The starting design is a 77-residue helical minibinder, modelled against a coenzyme Q-binding protein with a COQ10 START domain. All the structures here are computed, and every change in binding is a prediction, not a measurement.

Target sequence: MHRISKSAIVPYTPQQMFELVNNIDDYSQFLNWCDSSSILNESGNQITASVQINKSGFKQTFTTINTLTPFQSIEMKLLDGPFDELSGEWRFESLGENAAKVHLELEFSFKSMLLDMTISPVFKSIANSQLDAFVDRAKIVYG

Starting design: DKFRRRIRRLARKMLKLLKESEKAYKKYVEDAIKKVEDAGDDEDNKAIVKLLKAFAAEKNPSDPKMSASVLLAYYSQ

Predicted complex (target, then binder):
Amino acid sequence: MHRISKSAIVPYTPQQMFELVNNIDDYSQFLNWCDSSSILNESGNQITASVQINKSGFKQTFTTINTLTPFQSIEMKLLDGPFDELSGEWRFESLGENAAKVHLELEFSFKSMLLDMTISPVFKSIANSQLDAFVDRAKIVYG
Amino acid sequence: DKFRRRIRRLARKMLKLLKESEKAYKKYVEDAIKKVEDAGDDEDNKAIVKLLKAFAAEKNPSDPKMSASVLLAYYSQ
């Protein structure tokens, strides 16, 4: 089981950061590992999303179901992909009028030792840089 | 604006200390919280204390660097 835990303090609101992360159709514009991304279904507080990773010669598509608590959290669980288990959570904590603390927690394991040896380094690299990429995107979008 | 200058100074100092010593960084943040709390309860001080307490609560050693860099870039515009 691999775990990633990161946070960042940003001069943007929880709503701004939530909306940035939840804009899944936009991922391929700024995430260098993302070849394509799409929303497959939206129902109530849940979104089914498909994301194609292409990094370091590795291509994989995975599908998640995301459970939204607007402006507060996005929970992600695996529906399909090379993982035995993938779950995660974005949390957006208000730090007053124009600031937030953004948390990212990810846990994952692969279906086999072979997948773990081949995919784990690439996915760890993506996961460890994920929060930083959204923080950098926020500067572009919100100023 | 005085608020923007205060955040810039804090962010620069935190970044410098994070490059030099994690222990010095933590002491600086703790001391800064006390200093700002002792200076009064105006809205700027409340906001700065809230930010500093959020920095003090970050557990991952690499997280404060990103946070301080973002604040420095934002308040240097």

The binder lays helices 3 and 4, and the loop between them, along the target's N-terminal strand. From helix 3, Lys50, Ala54 and Phe55 cover target Leu95 and Ile9, and Ala54 forms a backbone hydrogen bond to Lys101. Binder Glu58, Asn60, Asp63 and Ser67 hydrogen-bond along the strand, at Ser5, Ser7 and Ile9. Further along helix 4, Met66 and Val70 reach Asp132 and Val135 in a target helix, while Leu71 and Tyr74 rest on target Pro11.

Each mutant is built on the best design so far, the template, and compared with it.

## Mutant 1

Lys13Glu + Ala47Arg appears to boost predicted binding. Binder position 13, in helix 1, makes no steady target contact with either side chain. In helix 3, Ala47 makes none either, but the longer arginine just grazes target Glu97. Charge attraction is plausible, though the contact is marginal and the replacements come together. Both are carried into the template.

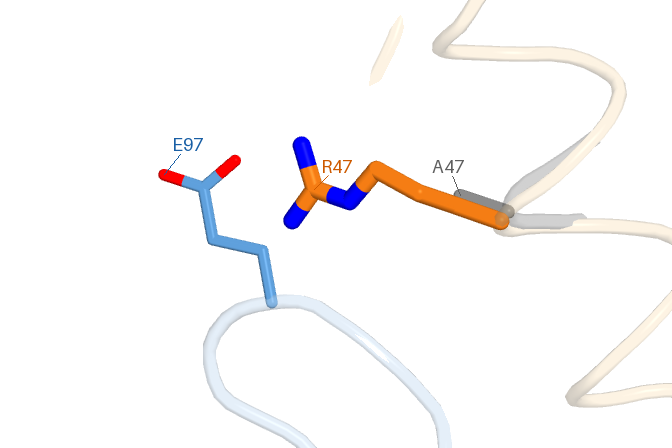
Ala47Arg beside target Glu97, with the old side chain gray, the new one orange and target residues blue. Here and below, any dashes link polar atoms that lie close in one sampled model; the description keeps to bonds found in a majority of the models.

## Mutant 2

Glu22Pro + Met66Phe is predicted to reduce affinity sharply. No reliable pose emerges, so we cannot see what phenylalanine does where Met66 meets target Asp132. Glu22 is off the interface but within helix 2, where proline would remove a backbone hydrogen-bond donor and could disturb the fold. The template stays.

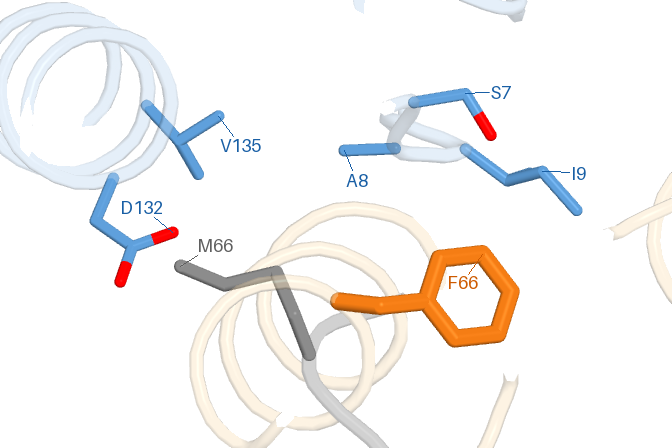
Met66Phe laid onto the template's pose, with target Ser7, Ala8, Ile9, Asp132 and Val135.

## Mutant 3

Relative to the template, Asp42Ser + Met66Phe improves modelled binding. Loop position 42 has no steady target contact before or after. Phe66 keeps methionine's contact with target Asp132 and adds Ala8 and Val135, although binder Val70 lets go of Val10 and Pro11. The ring probably fills the space between strand and helix better, and its success here points to the proline as the trouble in mutant 2. Ser42 may also contribute, and both replacements join the template.

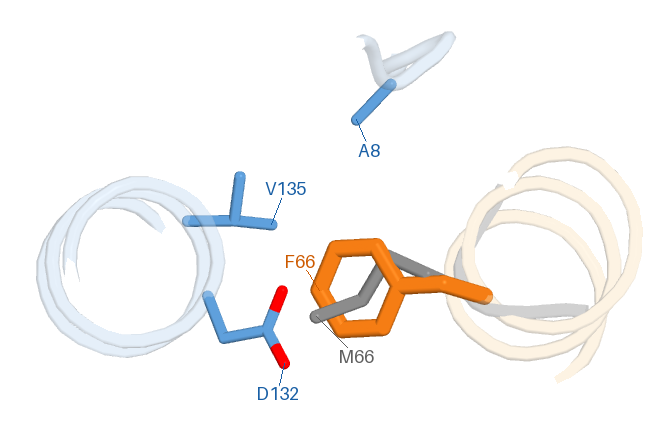
Met66Phe with target Ala8, Asp132 and Val135.

## Mutant 4

Predicted binding after Lys26Arg + Asp63Asn is greatly reduced. Position 26, in helix 2, stays clear of the target. Asp63, in helix 4, lies against target Lys6 and Ser7 and hydrogen-bonds to Ser7, including its backbone. The mutant docks differently, with Asn63 against Leu115. Asparagine has nearly the same shape but no charge, so I suspect the carboxylate helps hold the original pose. Neither replacement is kept.

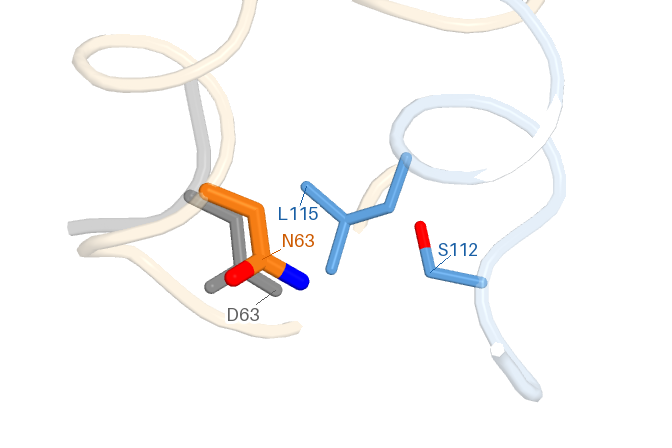
Asp63Asn near target Ser112 and Leu115, with the template laid onto the mutant's pose.

## Mutant 5

Under Ala32Ser + Val49Ala, computed binding is about the same. These positions, in helices 2 and 3, have no steady target contact in either form. Binder Asp63 loses its packing against target Lys6 but keeps its hydrogen bonds, at no evident cost. With nothing gained, the template stands.

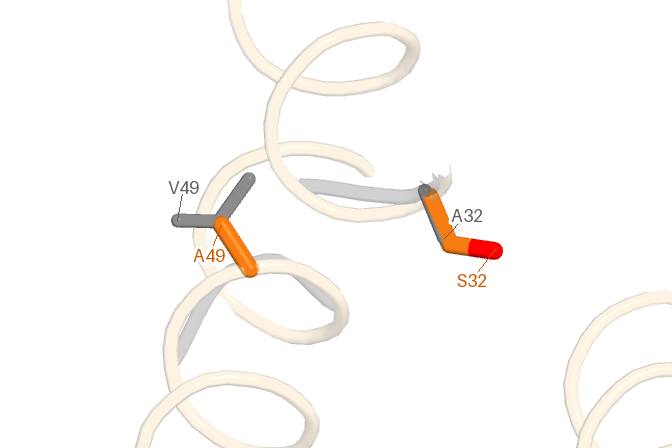
Ala32Ser and Val49Ala, with no target residue close enough to draw.

## Mutant 6

Ala54Leu + Ser67Met appears to compromise predicted binding severely, leaving no dependable pose. In the template both small residues sit against target Ile9: Ala54 also touches Leu95, and Ser67 hydrogen-bonds to the Ile9 backbone. Larger side chains probably crowd this close approach, and methionine lacks the hydroxyl. Either could be responsible, and both are dropped.

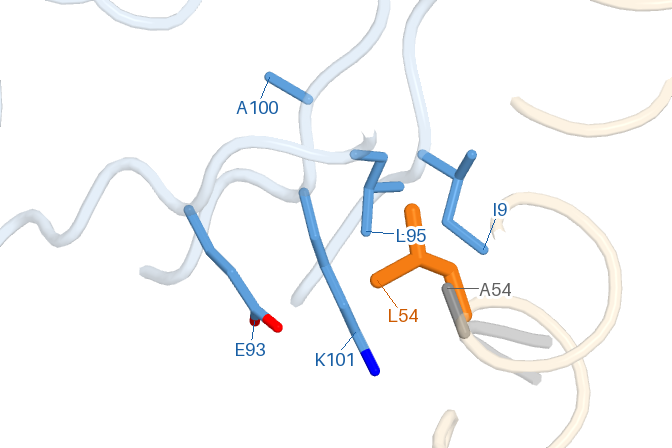
Ala54Leu laid onto the template's pose, among target Ile9, Leu95 and Lys101.

## Mutant 7

Arg9Asn + Asp63Asn comes out strongly affinity-reducing in the model and is not kept. Binder position 9, in helix 1, is off the interface throughout. Again the pose changes, and Asn63 leaves target Lys6 and Ser7 for Leu115. Seeing this with two different companion replacements makes the loss of Asp63 the likely cause.

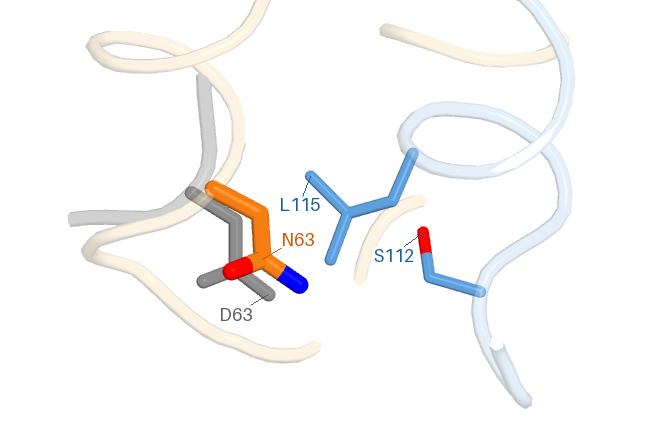
Asp63Asn near target Ser112 and Leu115, with the template superposed on this mutant's pose.

## Mutant 8

Glu20Lys + Glu43Asp greatly lowers expected binding, and the complex cannot be placed with confidence. Neither glutamate, in helices 1 and 3 respectively, steadily touches the target, so the contacts do not explain this. An effect on the binder's own helices is possible. The template is retained.

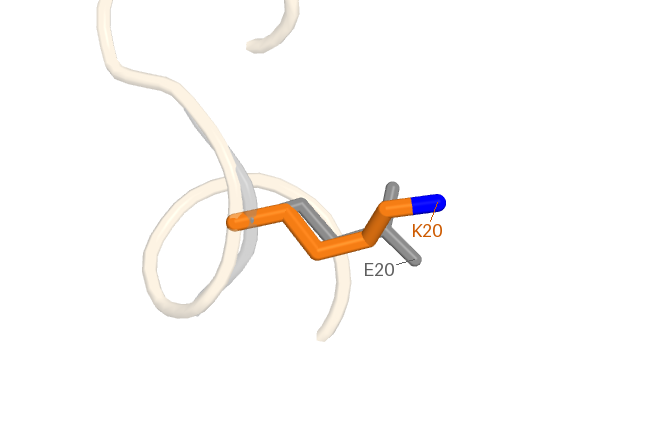
Glu20Lys laid onto the template's pose, with no target residue within drawing range.

## Mutant 9

Modelled binding after Asp63Tyr + Tyr74Arg is far weaker. The binder moves: Tyr63 lies against target Pro82, Ser112 and Leu115, and Arg74 only brushes Pro121. Gone are Asp63's hydrogen bonds to Ser7 and Tyr74's packing on Pro11 and Tyr12. A bulky ring seems a poor substitute for the carboxylate, as does a charged chain for the ring on proline. Both are discarded.

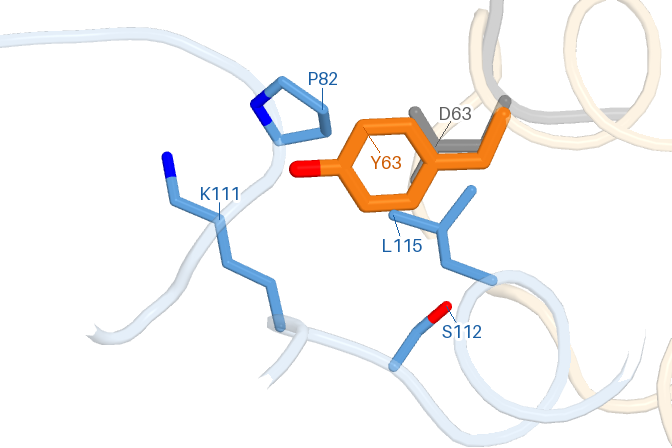
Asp63Tyr with target Pro82, Lys111, Ser112 and Leu115, the template laid onto the mutant's pose.

## Mutant 10

Under Asn60Glu + Asp63Glu, predicted binding is badly impaired, with no convincing pose. In the template, these residues hydrogen-bond to the backbone of target Ser5 and Ser7, respectively. Glu63 preserves the charge but adds a methylene, so reach may matter too. Glu60 adds both length and charge, however, and could equally be at fault. Neither is adopted.

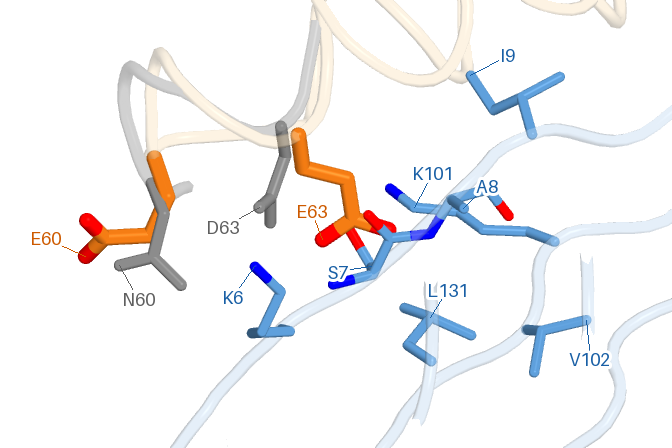
Asn60Glu and Asp63Glu laid onto the template's pose, near target Lys6, Ser7, Ala8, Ile9 and Lys101.

## Mutant 11

Ser67Val + Tyr74Val appears very damaging to computed binding, and no pose is trustworthy. Valine at 67 has no hydroxyl to offer the target's Ile9 backbone, and at 74 it is probably too short to cover Pro11 and Tyr12. Both are also β-branched residues, which helix 4 may tolerate poorly. The template is unchanged.

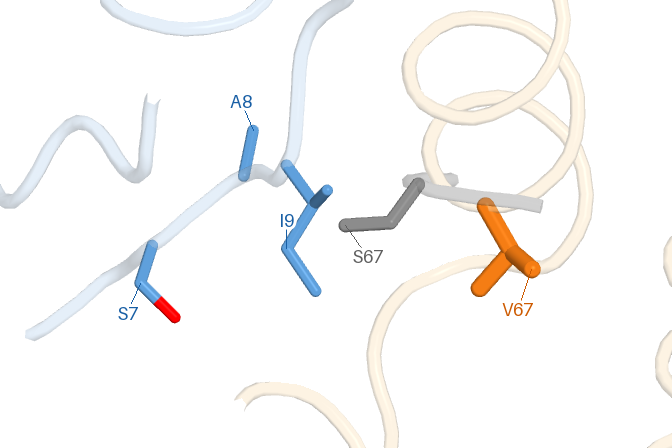
Ser67Val laid onto the template's pose, beside target Ser7, Ala8 and Ile9.

## Mutant 12

Asn60Asp + Gln77Glu is predicted to cut affinity heavily, without a settled pose. Asn60 hydrogen-bonds to the backbone of target Ser5, while the terminal Gln77 only skims Lys139. If Asn60 donates that bond, neither aspartate nor the earlier glutamate could stand in for it. Glu77 ought to suit a nearby lysine, but its effect cannot be separated. Both are left behind.

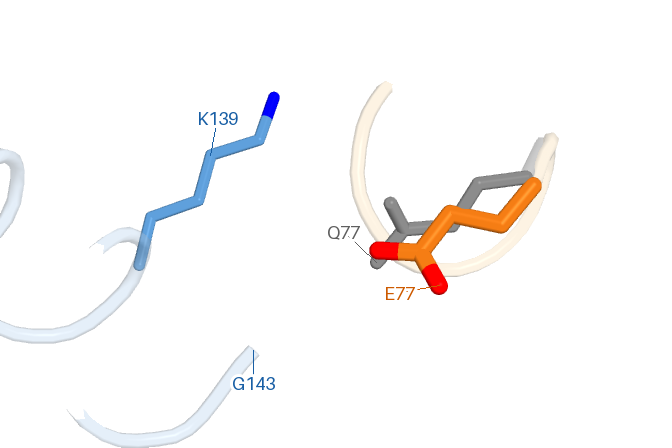
Gln77Glu laid onto the template's pose, near target Lys139 and Gly143.

## Mutant 13

Glu58His + Phe66Trp sharply reduces modelled binding and yields no reliable placement. Glu58, in the loop, hydrogen-bonds to target Ser7 and lies against Ile9 and Lys101; histidine gives up its reach and its charge beside that lysine. Tryptophan may also overfill the space Phe66 occupies among Ala8, Asp132 and Val135. The template stays.

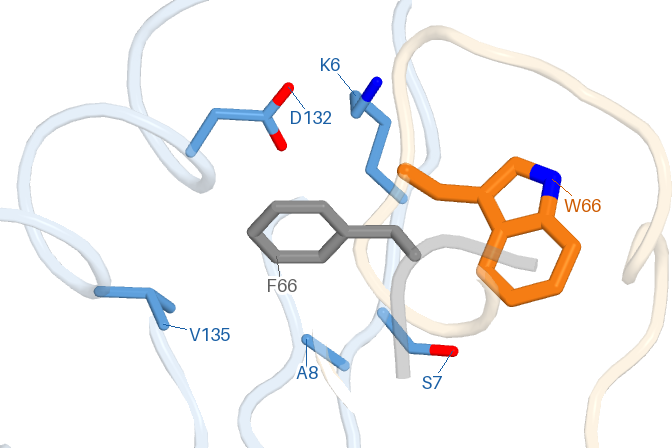
Phe66Trp laid onto the template's pose, among target Lys6, Ser7, Ala8, Asp132 and Val135.

## Mutant 14

Expected binding after Arg47Lys + Val70Leu is much reduced, and the docking is uncertain. In the template, Arg47 now rests against target Glu97, and Val70 against Val135. Lysine keeps the charge but loses the broad guanidinium, while leucine may push helix 4 away from the target. Conservative as the pair looks, it is not kept.

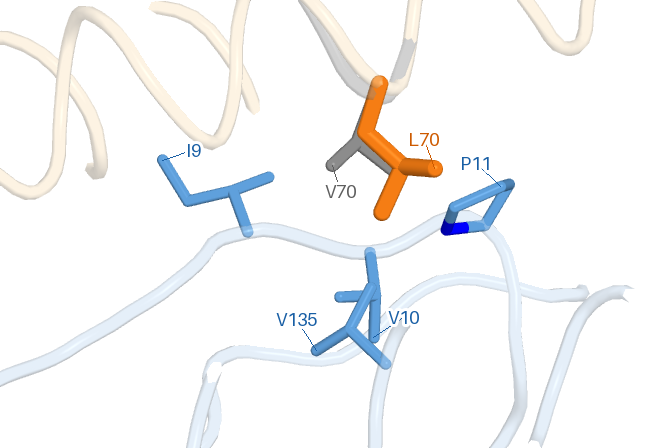
Val70Leu laid onto the template's pose, with target Ile9, Val10, Pro11 and Val135.

## Mutant 15

Under Glu43Pro + Phe66Met, computed binding is heavily impaired. The pose shifts, Met66 touches only Val135 of phenylalanine's target partners, and binder Tyr74 loses Tyr12. This fits a benefit from the ring, but methionine served in the starting design, and Pro43, though off the interface, could alter the start of helix 3. Neither is carried forward.

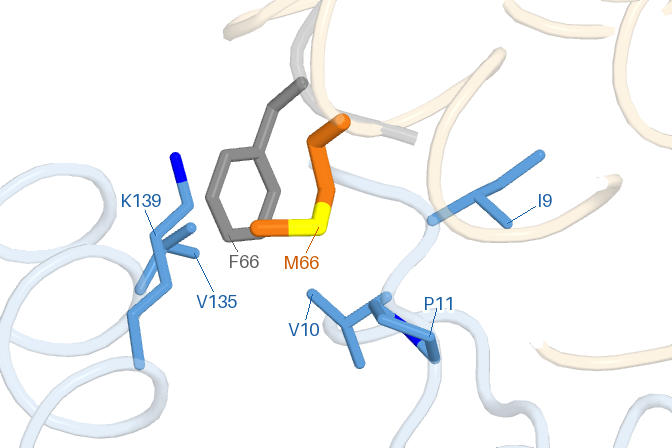
Phe66Met near target Ile9, Val10, Pro11, Val135 and Lys139, with the template laid onto the mutant's pose.

## Mutant 16

Lys50Arg + Tyr75Phe appears to weaken predicted binding greatly, and no clear pose results. Lys50 lies on target Leu95, presumably through its aliphatic stem, and Tyr75 only glances off Pro11. Arginine's bulkier tip might fit poorly, but these contacts hardly explain so large a loss. The template stands.

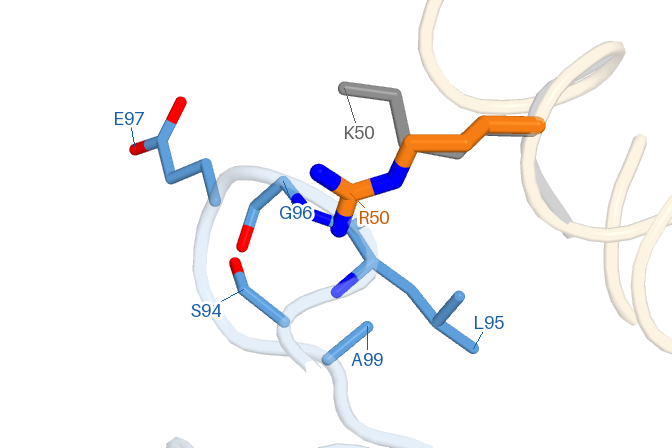
Lys50Arg laid onto the template's pose, near target Ser94, Leu95, Gly96, Glu97 and Ala99.

## The best design

Mutant 3 is the best overall, carrying Lys13Glu + Asp42Ser + Ala47Arg + Met66Phe. Its predicted binding is far better than the starting design's, and its interface is modelled with confidence.

Final design: DKFRRRIRRLAREMLKLLKESEKAYKKYVEDAIKKVEDAGDSEDNKRIVKLLKAFAAEKNPSDPKFSASVLLAYYSQ

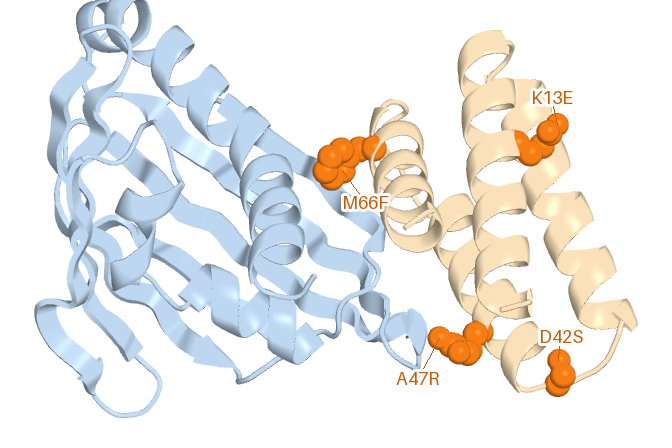
The final complex, target pale blue and binder pale orange, with side chains that differ from the start as orange spheres.

## What this target wants

The predictions favor a binder that reads the target's N-terminal strand with precisely placed polar groups. The best supported is Asp63 at target Ser7, since every mutant replacing it loses the pose. Asn60 at Ser5, Glu58 by Ser7 and Lys101, and Ser67 at Ile9 also look worth keeping, though replacements always came in pairs.

Around these, the models favor closely fitted packing: small Ala54 and aromatic Phe55 on target Ile9, Lys50 and Leu51 on Leu95, Phe66 between Ala8 and Val135, compact Val70 on Val135, and Leu71 and aromatic Tyr74 on Pro11. Arg47 offers a positive charge to target Glu97.

They argue against extra bulk at binder positions 54, 67 and 70, a ring larger than phenylalanine at 66, an acid at 60, and proline in the helices. Even mild replacements away from the interface can cost predicted binding, so those need checking too.